Researcher: The target is phosphopantetheine adenylyltransferase from Brucella abortus biovar 1.

Target sequence: MTIAIYAGSFDPVTNGHIDVLKGALRLADQVIVAIGMHPGKKPLFSFDERVALIEASAKAVLHKDAARVSVIAFDGLVIDAARKHGAQLMVRGLRDGTDLDYEMQMAGMNGTMAPELQTVFLPADPAVRTITATLVRQIASMGGDIKPFVPVAVAAALNTKFKS

Starting minibinder: QRDRLRLFLYALQLLFFVFFYGDGPMTKEEFLEYIREKFGDPDDEELAYLENLFSSFAERYERIYGNQ

This is the structural model for those sequences.
Amino acid sequence: MTIAIYAGSFDPVTNGHIDVLKGALRLADQVIVAIGMHPGKKPLFSFDERVALIEASAKAVLHKDAARVSVIAFDGLVIDAARKHGAQLMVRGLRDGTDLDYEMQMAGMNGTMAPELQTVFLPADPAVRTITATLVRQIASMGGDIKPFVPVAVAAALNTKFKS
Amino acid sequence: QRDRLRLFLYALQLLFFVFFYGDGPMTKEEFLEYIREKFGDPDDEELAYLENLFSSFAERYERIYGNQ
Repeated sequence: MTIAIYAGSFDPVTNGHIDVLKGALRLADQVIVAIGMHPGKKPLFSFDERVALIEASAKAVLHKDAARVSVIAFDGLVIDAARKHGAQLMVRGLRDGTDLDYEMQMAGMNGTMAPELQTVFLPADPAVRTITATLVRQIASMGGDIKPFVPVAVAAALNTKFKS
Repeated sequence: QRDRLRLFLYALQLLFFVFFYGDGPMTKEEFLEYIREKFGDPDDEELAYLENLFSSFAERYERIYGNQ
């Protein structure tokens, strides 16, 4: 059984994240979505809200395959979370070449520290390449239409957060 | 040896979350405070690496989001 881990903030989950998740399900029997609990600015959605949105969105978009997706929190290194949960693959989405340089640094250090864990990069589908959670939050905060960029449950949740 | 690698990996991972994953930017001072709390005071070589790493991520963030 192959287990992949997909780490990120998912604040909120977007169609870009779902595209990566679909690709990860082609590579692994189970995929763990790992929400990082790192210092920084206060997230838009609480941890519980992010879990609920990921679970609802996975069910709506992935149907039966949603049963192969689980969600966890972690506050340390992703390699430690991967080991704790028995993952063999660490999955990342790539949008452009500038991201690749930074992603290669991360993969190199993760591989040095945990040589048993394989990083896999999935190129973003052109339709979702420009979608980031930062952009989605910005558009929503300005009253823009976010429906093309996020799952339905997420669009509803964003409209609630940004009543304008 | 191993502690230094974990320090650098944690720093790199933190900067991904702050600048790539959309948690929002932090100052260099805030970044170094988090590192000091987790791993203690960095030596001169470690500090030089951390400051250069932070600057690289901050410059990328400005290129992408600096117009608002």

Modeller: None of these binders has been made or tested; all structures and binding effects are predictions.

Researcher: The first trial is Arg2Val/Leu9Phe/Ser56Val. Binder Arg2 has no steady contact, Leu9 in helix 1 nestles among target Leu77, Ile79, Met109, Asn110 and Met113, and binder Ser56 in helix 3 hydrogen-bonds to target Tyr102. What happens?

Modeller: Predicted binding is weaker, so the start remains the running best. The phenylalanine additionally reaches target Met106, while valine at 56 touches target Tyr102 without hydrogen bonding. Losing those bonds may be the cost, though the swaps aren't separated.

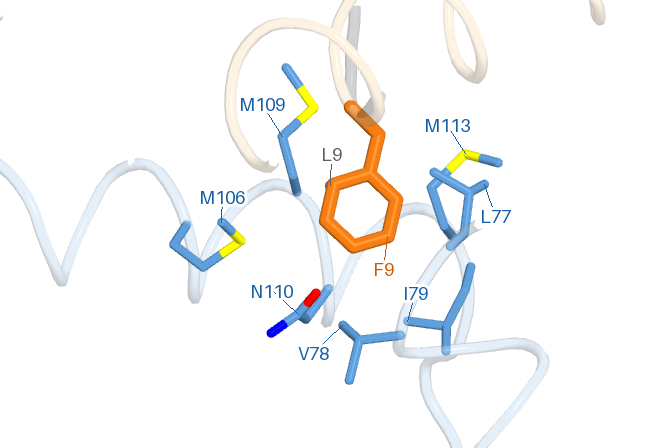
Leu9Phe among target Leu77, Met109 and Met113, with the old side chain gray, the new one orange and target residues blue. Here and below, any dashes link polar atoms that lie close in one sampled model; the text goes by what most predictions agree on, which may be fewer bonds.

Researcher: And Arg6Lys/Gln13Trp/Ser56Tyr? The arginine forms a salt bridge with target Asp80, the glutamine hydrogen-bonds to the backbone of target Gly76 and Val78, and the serine bonds to target Tyr102.

Modeller: The modelled interface deteriorates sharply. All those bonds disappear, although the tryptophan reaches target Ala7 and Arg92 and the tyrosine bonds to target Thr98's backbone. Glutamine can both donate and accept hydrogen bonds, a role tryptophan probably cannot fill.

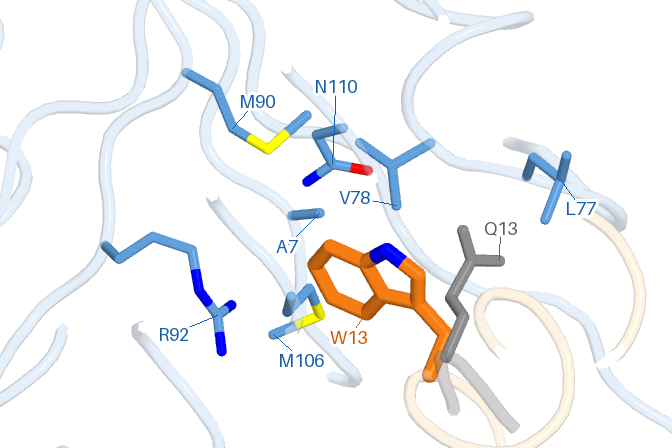
Gln13Trp with target Ala7, Val78, Arg92 and Met106.

Researcher: What about Arg2Glu/Tyr21Asp/Arg60His? Binder Arg2 is free, Tyr21 hydrogen-bonds to target Arg92, and binder Arg60 pairs with target Asp99 but lies near the target's like-charged Arg95.

Modeller: Predicted binding is about the same, and nothing is kept. The glutamate touches target Met113, the aspartate target Ser9, and the histidine target Thr98 and Tyr102. Relief from repulsion may offset the lost bonds.

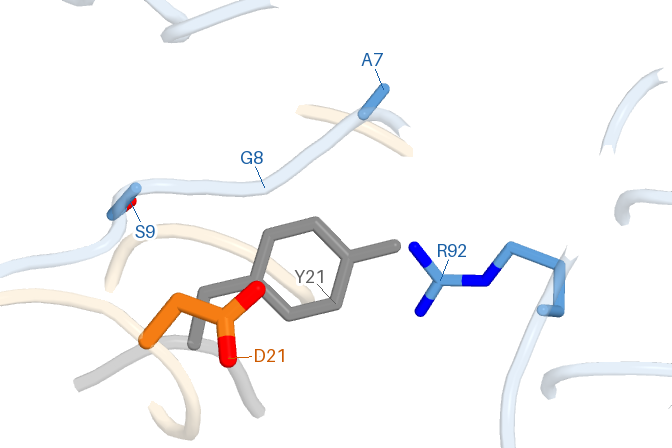
Tyr21Asp with target Gly8, Ser9 and Arg92.

Researcher: Next is Phe16Thr/Tyr21Glu/Phe54Tyr. Binder Phe16 lies against target Tyr102, Glu103 and Met106, binder Tyr21 meets target Gly8 and Arg92, and binder Phe54 has no steady partner.

Modeller: The modelled interface is no better or worse, so the start stays. The threonine and glutamate only graze the target, and the new tyrosine stays clear. Apparently the rings at 16 and 21 are dispensable.

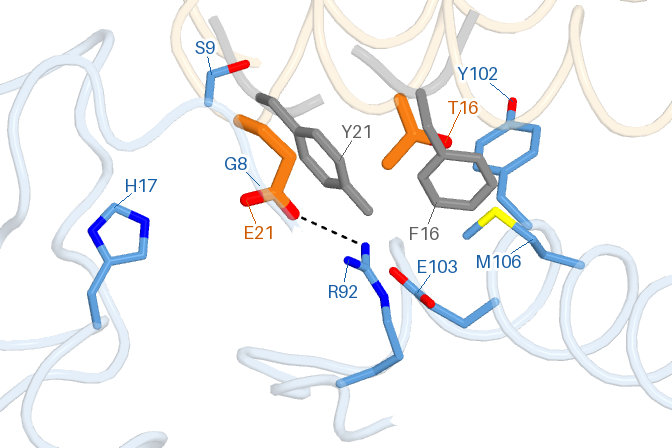
Tyr21Glu and Phe16Thr with target Ser9, Arg92, Glu103 and Met106.

Researcher: How does Phe16Val/Tyr21Asp fare, replacing those same rings beside target Met106 and Arg92?

Modeller: It is favored by the calculation and becomes the running best. Valine retains the nonpolar contact with target Met106, and aspartate forms a salt bridge with target Arg92. The same aspartate made no such bridge with binder Phe16 present, so the smaller neighbor may let it reach.

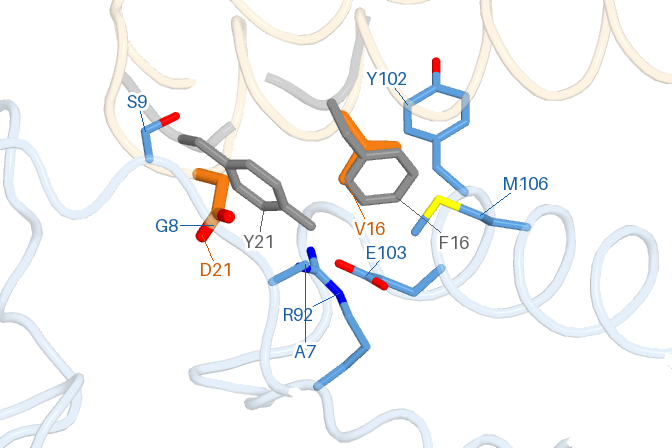
Tyr21Asp and Phe16Val with target Arg92 and Met106.

Researcher: On that design, consider Val16Asn/Phe20Gln/Ser56Leu. The valine touches target Met106, the phenylalanine rests on target Asp99 and Tyr102, and the serine bonds to that tyrosine.

Modeller: This is expected to be a weaker binder. Asparagine hydrogen-bonds to target Glu103, but glutamine and leucine make only glancing contact. The new bond probably cannot repay the lost packing and serine bonds.

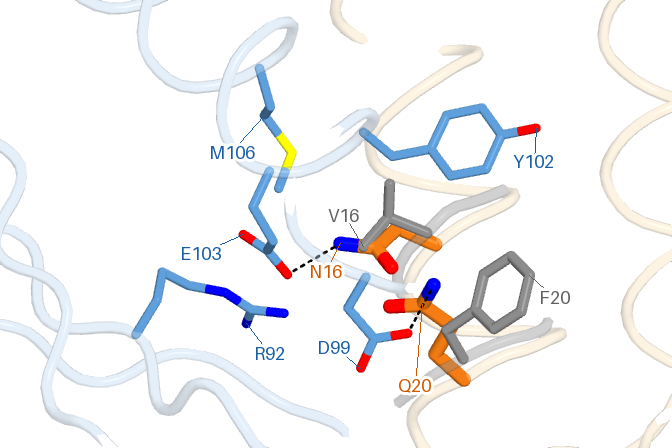
Phe20Gln and Val16Asn with target Asp99, Tyr102, Glu103 and Met106.

Researcher: What of Leu12Met/Asp23Glu? The leucine sits against target Tyr102, Gln105 and Met106. The aspartate, in the loop after helix 1, hydrogen-bonds to target Ser9, His38 and Arg137.

Modeller: The calculation disfavors it. Methionine adds target Met109, but glutamate trades those bonds for one to target Leu44's backbone, still near the target's negative Asp11. The longer acid may fit the loop's site poorly.

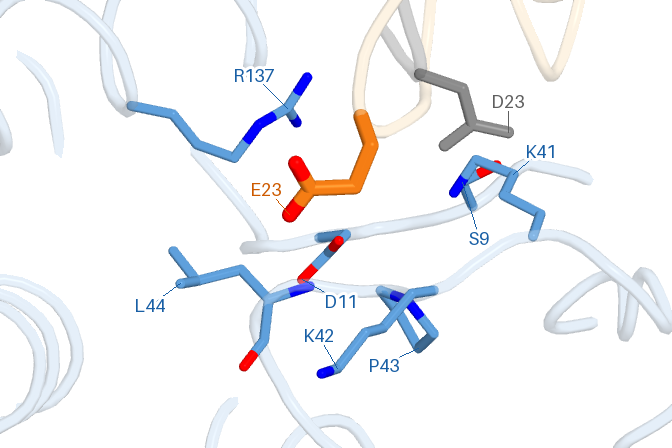
Asp23Glu with target Ser9, Asp11, Leu44 and Arg137.

Researcher: Then Leu12His/Phe20Leu/Met26Ile? The leucine and phenylalanine both contact target Tyr102, and the loop methionine brushes target Lys41.

Modeller: Predicted binding hardly changes, and the running best stands. Histidine bonds to target Tyr102's backbone, the new leucine adds target Glu103, and isoleucine has no steady contact. Binder Arg60 also switches its salt bridge from target Asp101 to Asp99, so gains and losses may cancel.

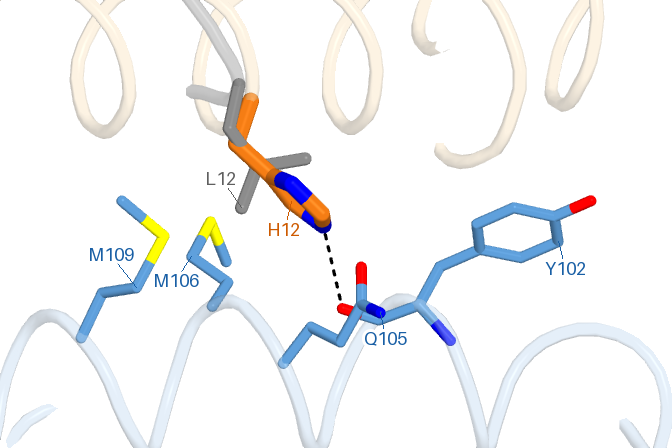
Leu12His with target Tyr102, Gln105 and Met106.

Researcher: Now Phe20Leu/Arg60His/Ile64Lys. The phenylalanine covers target Asp99 and Tyr102. In helix 3, the arginine pairs with target Asp101 and the isoleucine touches target Thr98.

Modeller: The modelled interface improves, and all three swaps carry forward. Lysine forms salt bridges with target Asp96 and Asp99, histidine hydrogen-bonds to that Asp99, and leucine contacts target Asp99 and Glu103. A positive charge at this acidic patch plausibly helps. The other two swaps appeared in neutral trials, but nothing isolates the lysine.

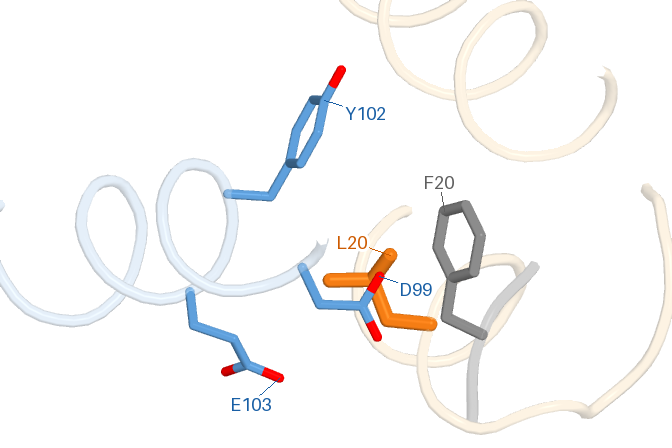
Phe20Leu with target Asp99, Tyr102 and Glu103.

Researcher: What follows from Tyr10Ile/Val16Arg/Leu20Tyr? The tyrosine lies on target Gly76 and Leu77, the valine on target Met106, and the leucine on target Asp99 and Glu103.

Modeller: Predicted binding is much weaker. Isoleucine keeps the same partners, while the new tyrosine shifts to target Tyr102. Arginine pairs with target Glu103 but approaches target Arg92, so repulsion and bulk may outweigh its salt bridge.

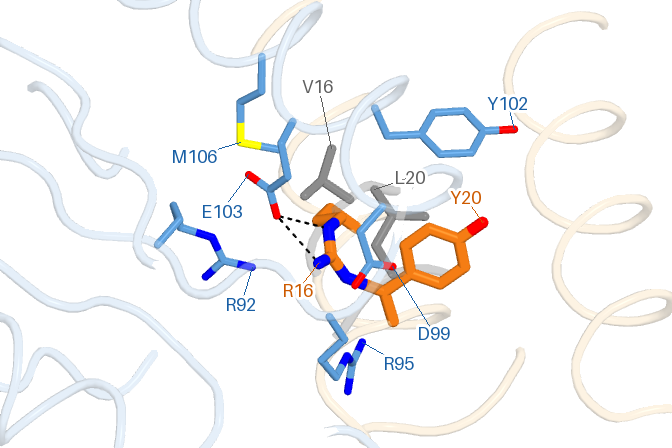
Val16Arg and Leu20Tyr with target Arg92, Tyr102 and Glu103.

Researcher: And Leu9Trp/Leu20His? The first leucine occupies the mostly nonpolar patch around target Leu77 and Met109, and the second adjoins target Asp99 and Glu103.

Modeller: The pair is strongly disfavored by the calculation. Tryptophan gains a hydrogen bond to target Asn110 and histidine one to target Glu103, so their own contacts don't explain it. Bulk may displace neighbors, since binder Tyr10 leaves target Leu77 and binder Ser56 loses its backbone bond to target Tyr102.

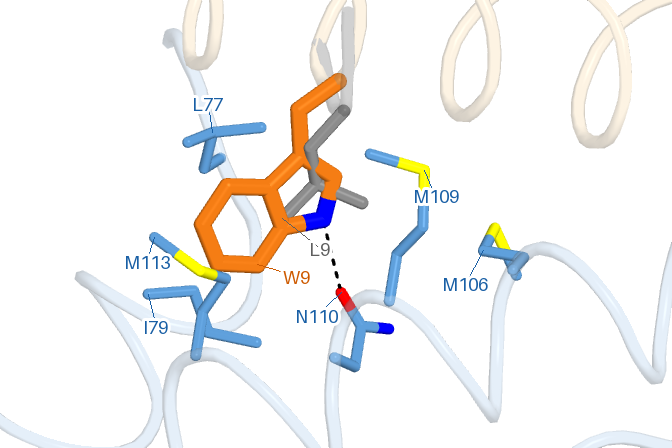
Leu9Trp with target Leu77, Met109, Asn110 and Met113.

Researcher: How about Leu5Tyr/Gln13Phe? The leucine touches target Met113, and the glutamine still bonds to the backbone of target Gly76 and Val78.

Modeller: A weaker binder is expected. Tyrosine adds target Met109, and phenylalanine meets target His38, Phe74 and Met106 without the backbone bonds. As with tryptophan here, ring contacts seem a poor substitute for the amide.

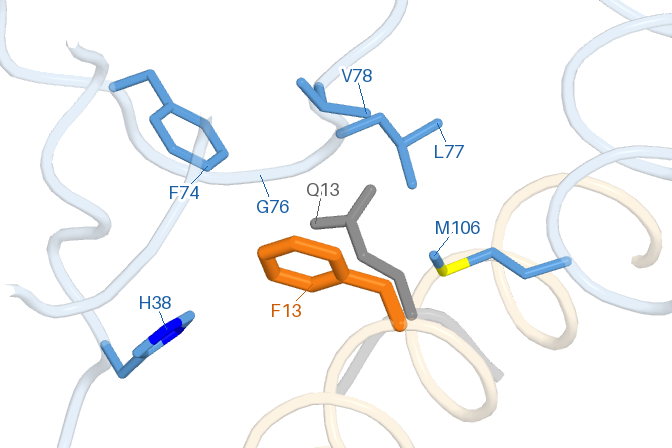
Gln13Phe with target His38, Phe74, Gly76 and Val78.

Researcher: Take Arg6Tyr/Phe8Asn/Leu14Phe, all in helix 1. The arginine pairs with target Asp80, the phenylalanine skims target Met109, and the leucine touches target Pro39.

Modeller: The calculation has no clear preference, so none is kept. Tyrosine rests on target Leu77, asparagine remains marginal, and the new phenylalanine meets target His38. The lost salt bridge appears not to be essential.

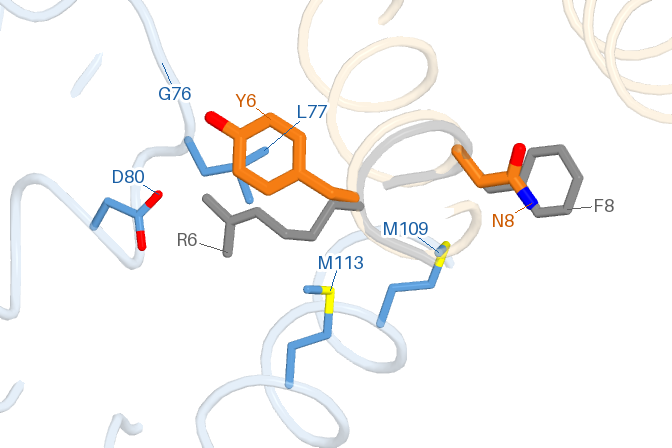
Arg6Tyr and Phe8Asn with target Leu77, Asp80 and Met109.

Researcher: What does Tyr10Ile/Asp21Glu/His60Phe do? The tyrosine contacts target Gly76 and Leu77, the aspartate pairs with target Arg92, and the histidine bonds to target Asp99.

Modeller: The modelled interface deteriorates. Isoleucine keeps its partners, and glutamate keeps the salt bridge but loses a backbone hydrogen bond to target Arg95. Phenylalanine cannot bond to target Asp99. Either loss could contribute.

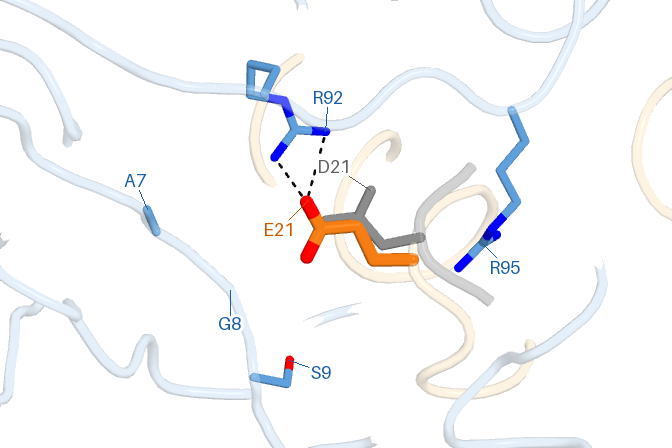
Asp21Glu with target Arg92 and Arg95.

Researcher: Next comes Arg6Pro/Leu14Lys/Phe57Met. The arginine meets target Leu77, Asp80 and Met113, the leucine target Pro39, and the phenylalanine, in helix 3, target Tyr102.

Modeller: Predicted binding is stronger, making this the running best. Proline retains only target Met113, lysine hydrogen-bonds to target His38, and methionine stays on target Tyr102. Binder Leu5 and Phe8 also settle against target Met109. Proline is often tolerated near a helix's start, and the closer fit there or the lysine's bond may help, but the credit can't be divided.

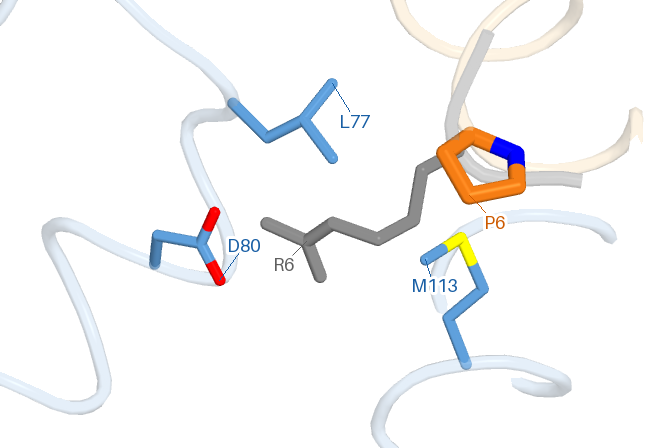
Arg6Pro with target Leu77, Asp80 and Met113.

Researcher: From there, Leu12Val/Glu37Asp? The leucine spans target Gln105, Met106 and Met109, while the glutamate in helix 2 just reaches target Pro39.

Modeller: That is disfavored by the calculation. Valine loses target Gln105, and aspartate has no steady contact. The shorter side chains may simply lack the reach.

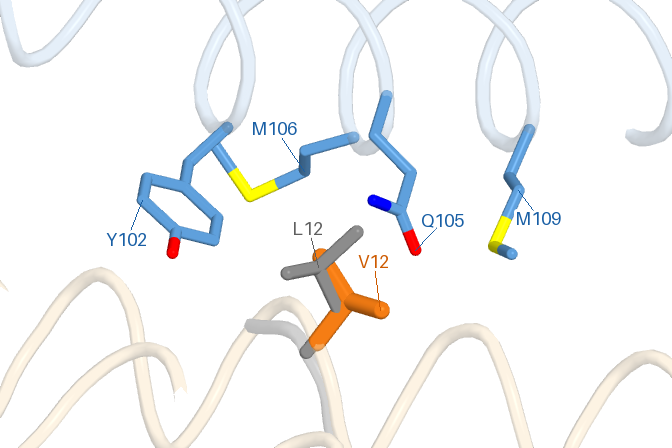
Leu12Val with target Gln105, Met106 and Met109.

Researcher: And Asp21Leu/Met57Phe? The aspartate pairs with target Arg92 while near the target's like-charged Glu103, and the methionine touches target Tyr102.

Modeller: Binding is predicted to be weaker. The restored phenylalanine keeps that tyrosine contact, but leucine scarcely reaches target Arg92. Losing the salt bridge is the likelier cause, despite the relief from repulsion.

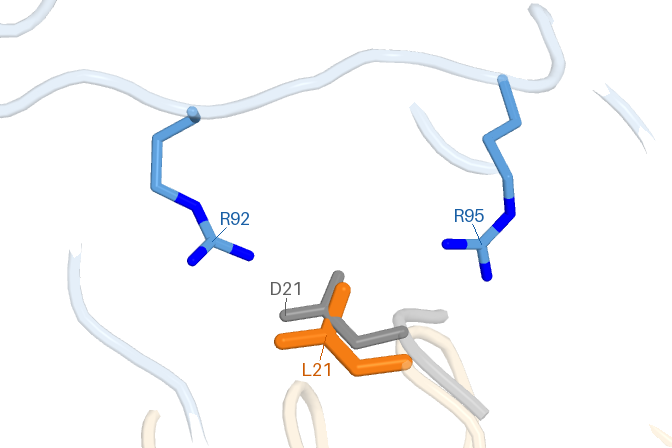
Asp21Leu with target Arg92 and Arg95.

Researcher: What about Leu12Phe/Asp23Ser/Ser56Tyr? The leucine lies along target Gln105, Met106 and Met109, the aspartate hydrogen-bonds to target Ser9 and Lys41, and the serine to target Tyr102.

Modeller: The modelled interface deteriorates greatly. Both new rings touch target Tyr102, but the hydrogen bonds at 23 and 56 vanish, and binder Gly24 loses its backbone bonds to target Thr134 and Arg137. The loop and helix 3 probably both lose anchoring.

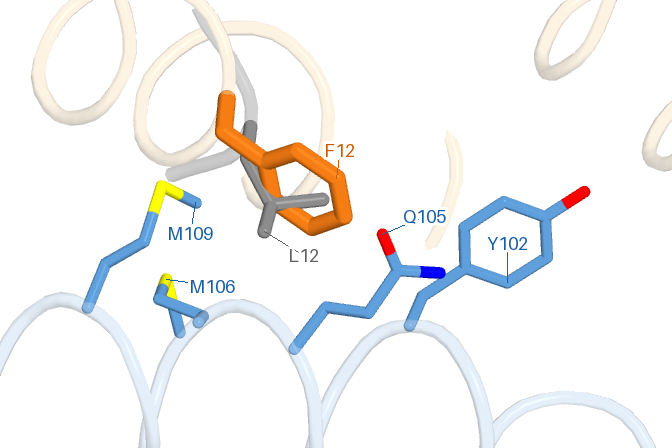
Leu12Phe with target Tyr102, Gln105, Met106 and Met109.

Researcher: Which design is best overall?

Modeller: The one carrying Arg6Pro/Leu14Lys/Phe16Val/Phe20Leu/Tyr21Asp/Phe57Met/Arg60His/Ile64Lys. It is expected to be a much stronger binder than the start, and its interface is predicted with confidence.

Final sequence: QRDRLPLFLYALQKLVFVFLDGDGPMTKEEFLEYIREKFGDPDDEELAYLENLFSSMAEHYERKYGNQ

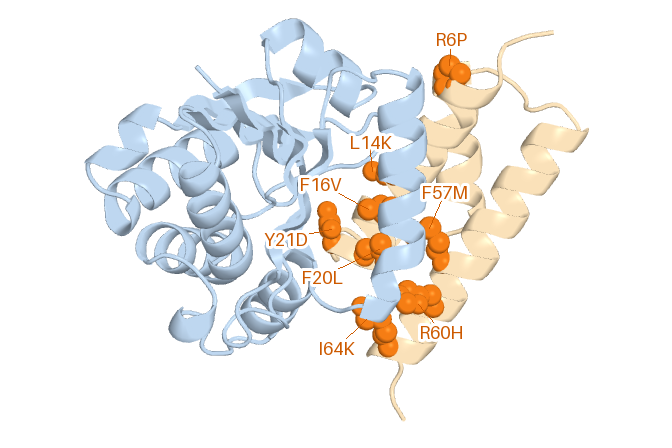
The whole final complex, with the target pale blue, the binder pale orange and side chains that differ from the start as orange spheres.

Researcher: So what does this target want from a binder?

Modeller: The swaps came in groups, so each preference is an inference. Along binder helix 1, the predictions favor moderate nonpolar side chains: Leu9, Leu12 and Val16 against the surface formed by target Leu77, Met106, Met109 and Met113, with binder Leu20 farther along.

They also favor well-placed polar groups. Binder Gln13 bonds to the target backbone, Lys14 to target His38, and binder Asp21 to target Arg92. In the binder's loop, Asp23 holds target Ser9 while the flanking glycines bond to target Thr134. On helix 3, the predictions favor a small hydroxyl, Ser56, at target Tyr102, and binder His60 and Lys64 facing the acidic patch of target Asp96 and Asp99.

They disfavor designs with large rings at binder positions 9 or 13, arginine or asparagine at 16, leucine at 21, or replacements for Asp23 or Ser56. In these models, extra contacts from a bigger side chain seldom make up for disturbing those polar anchors.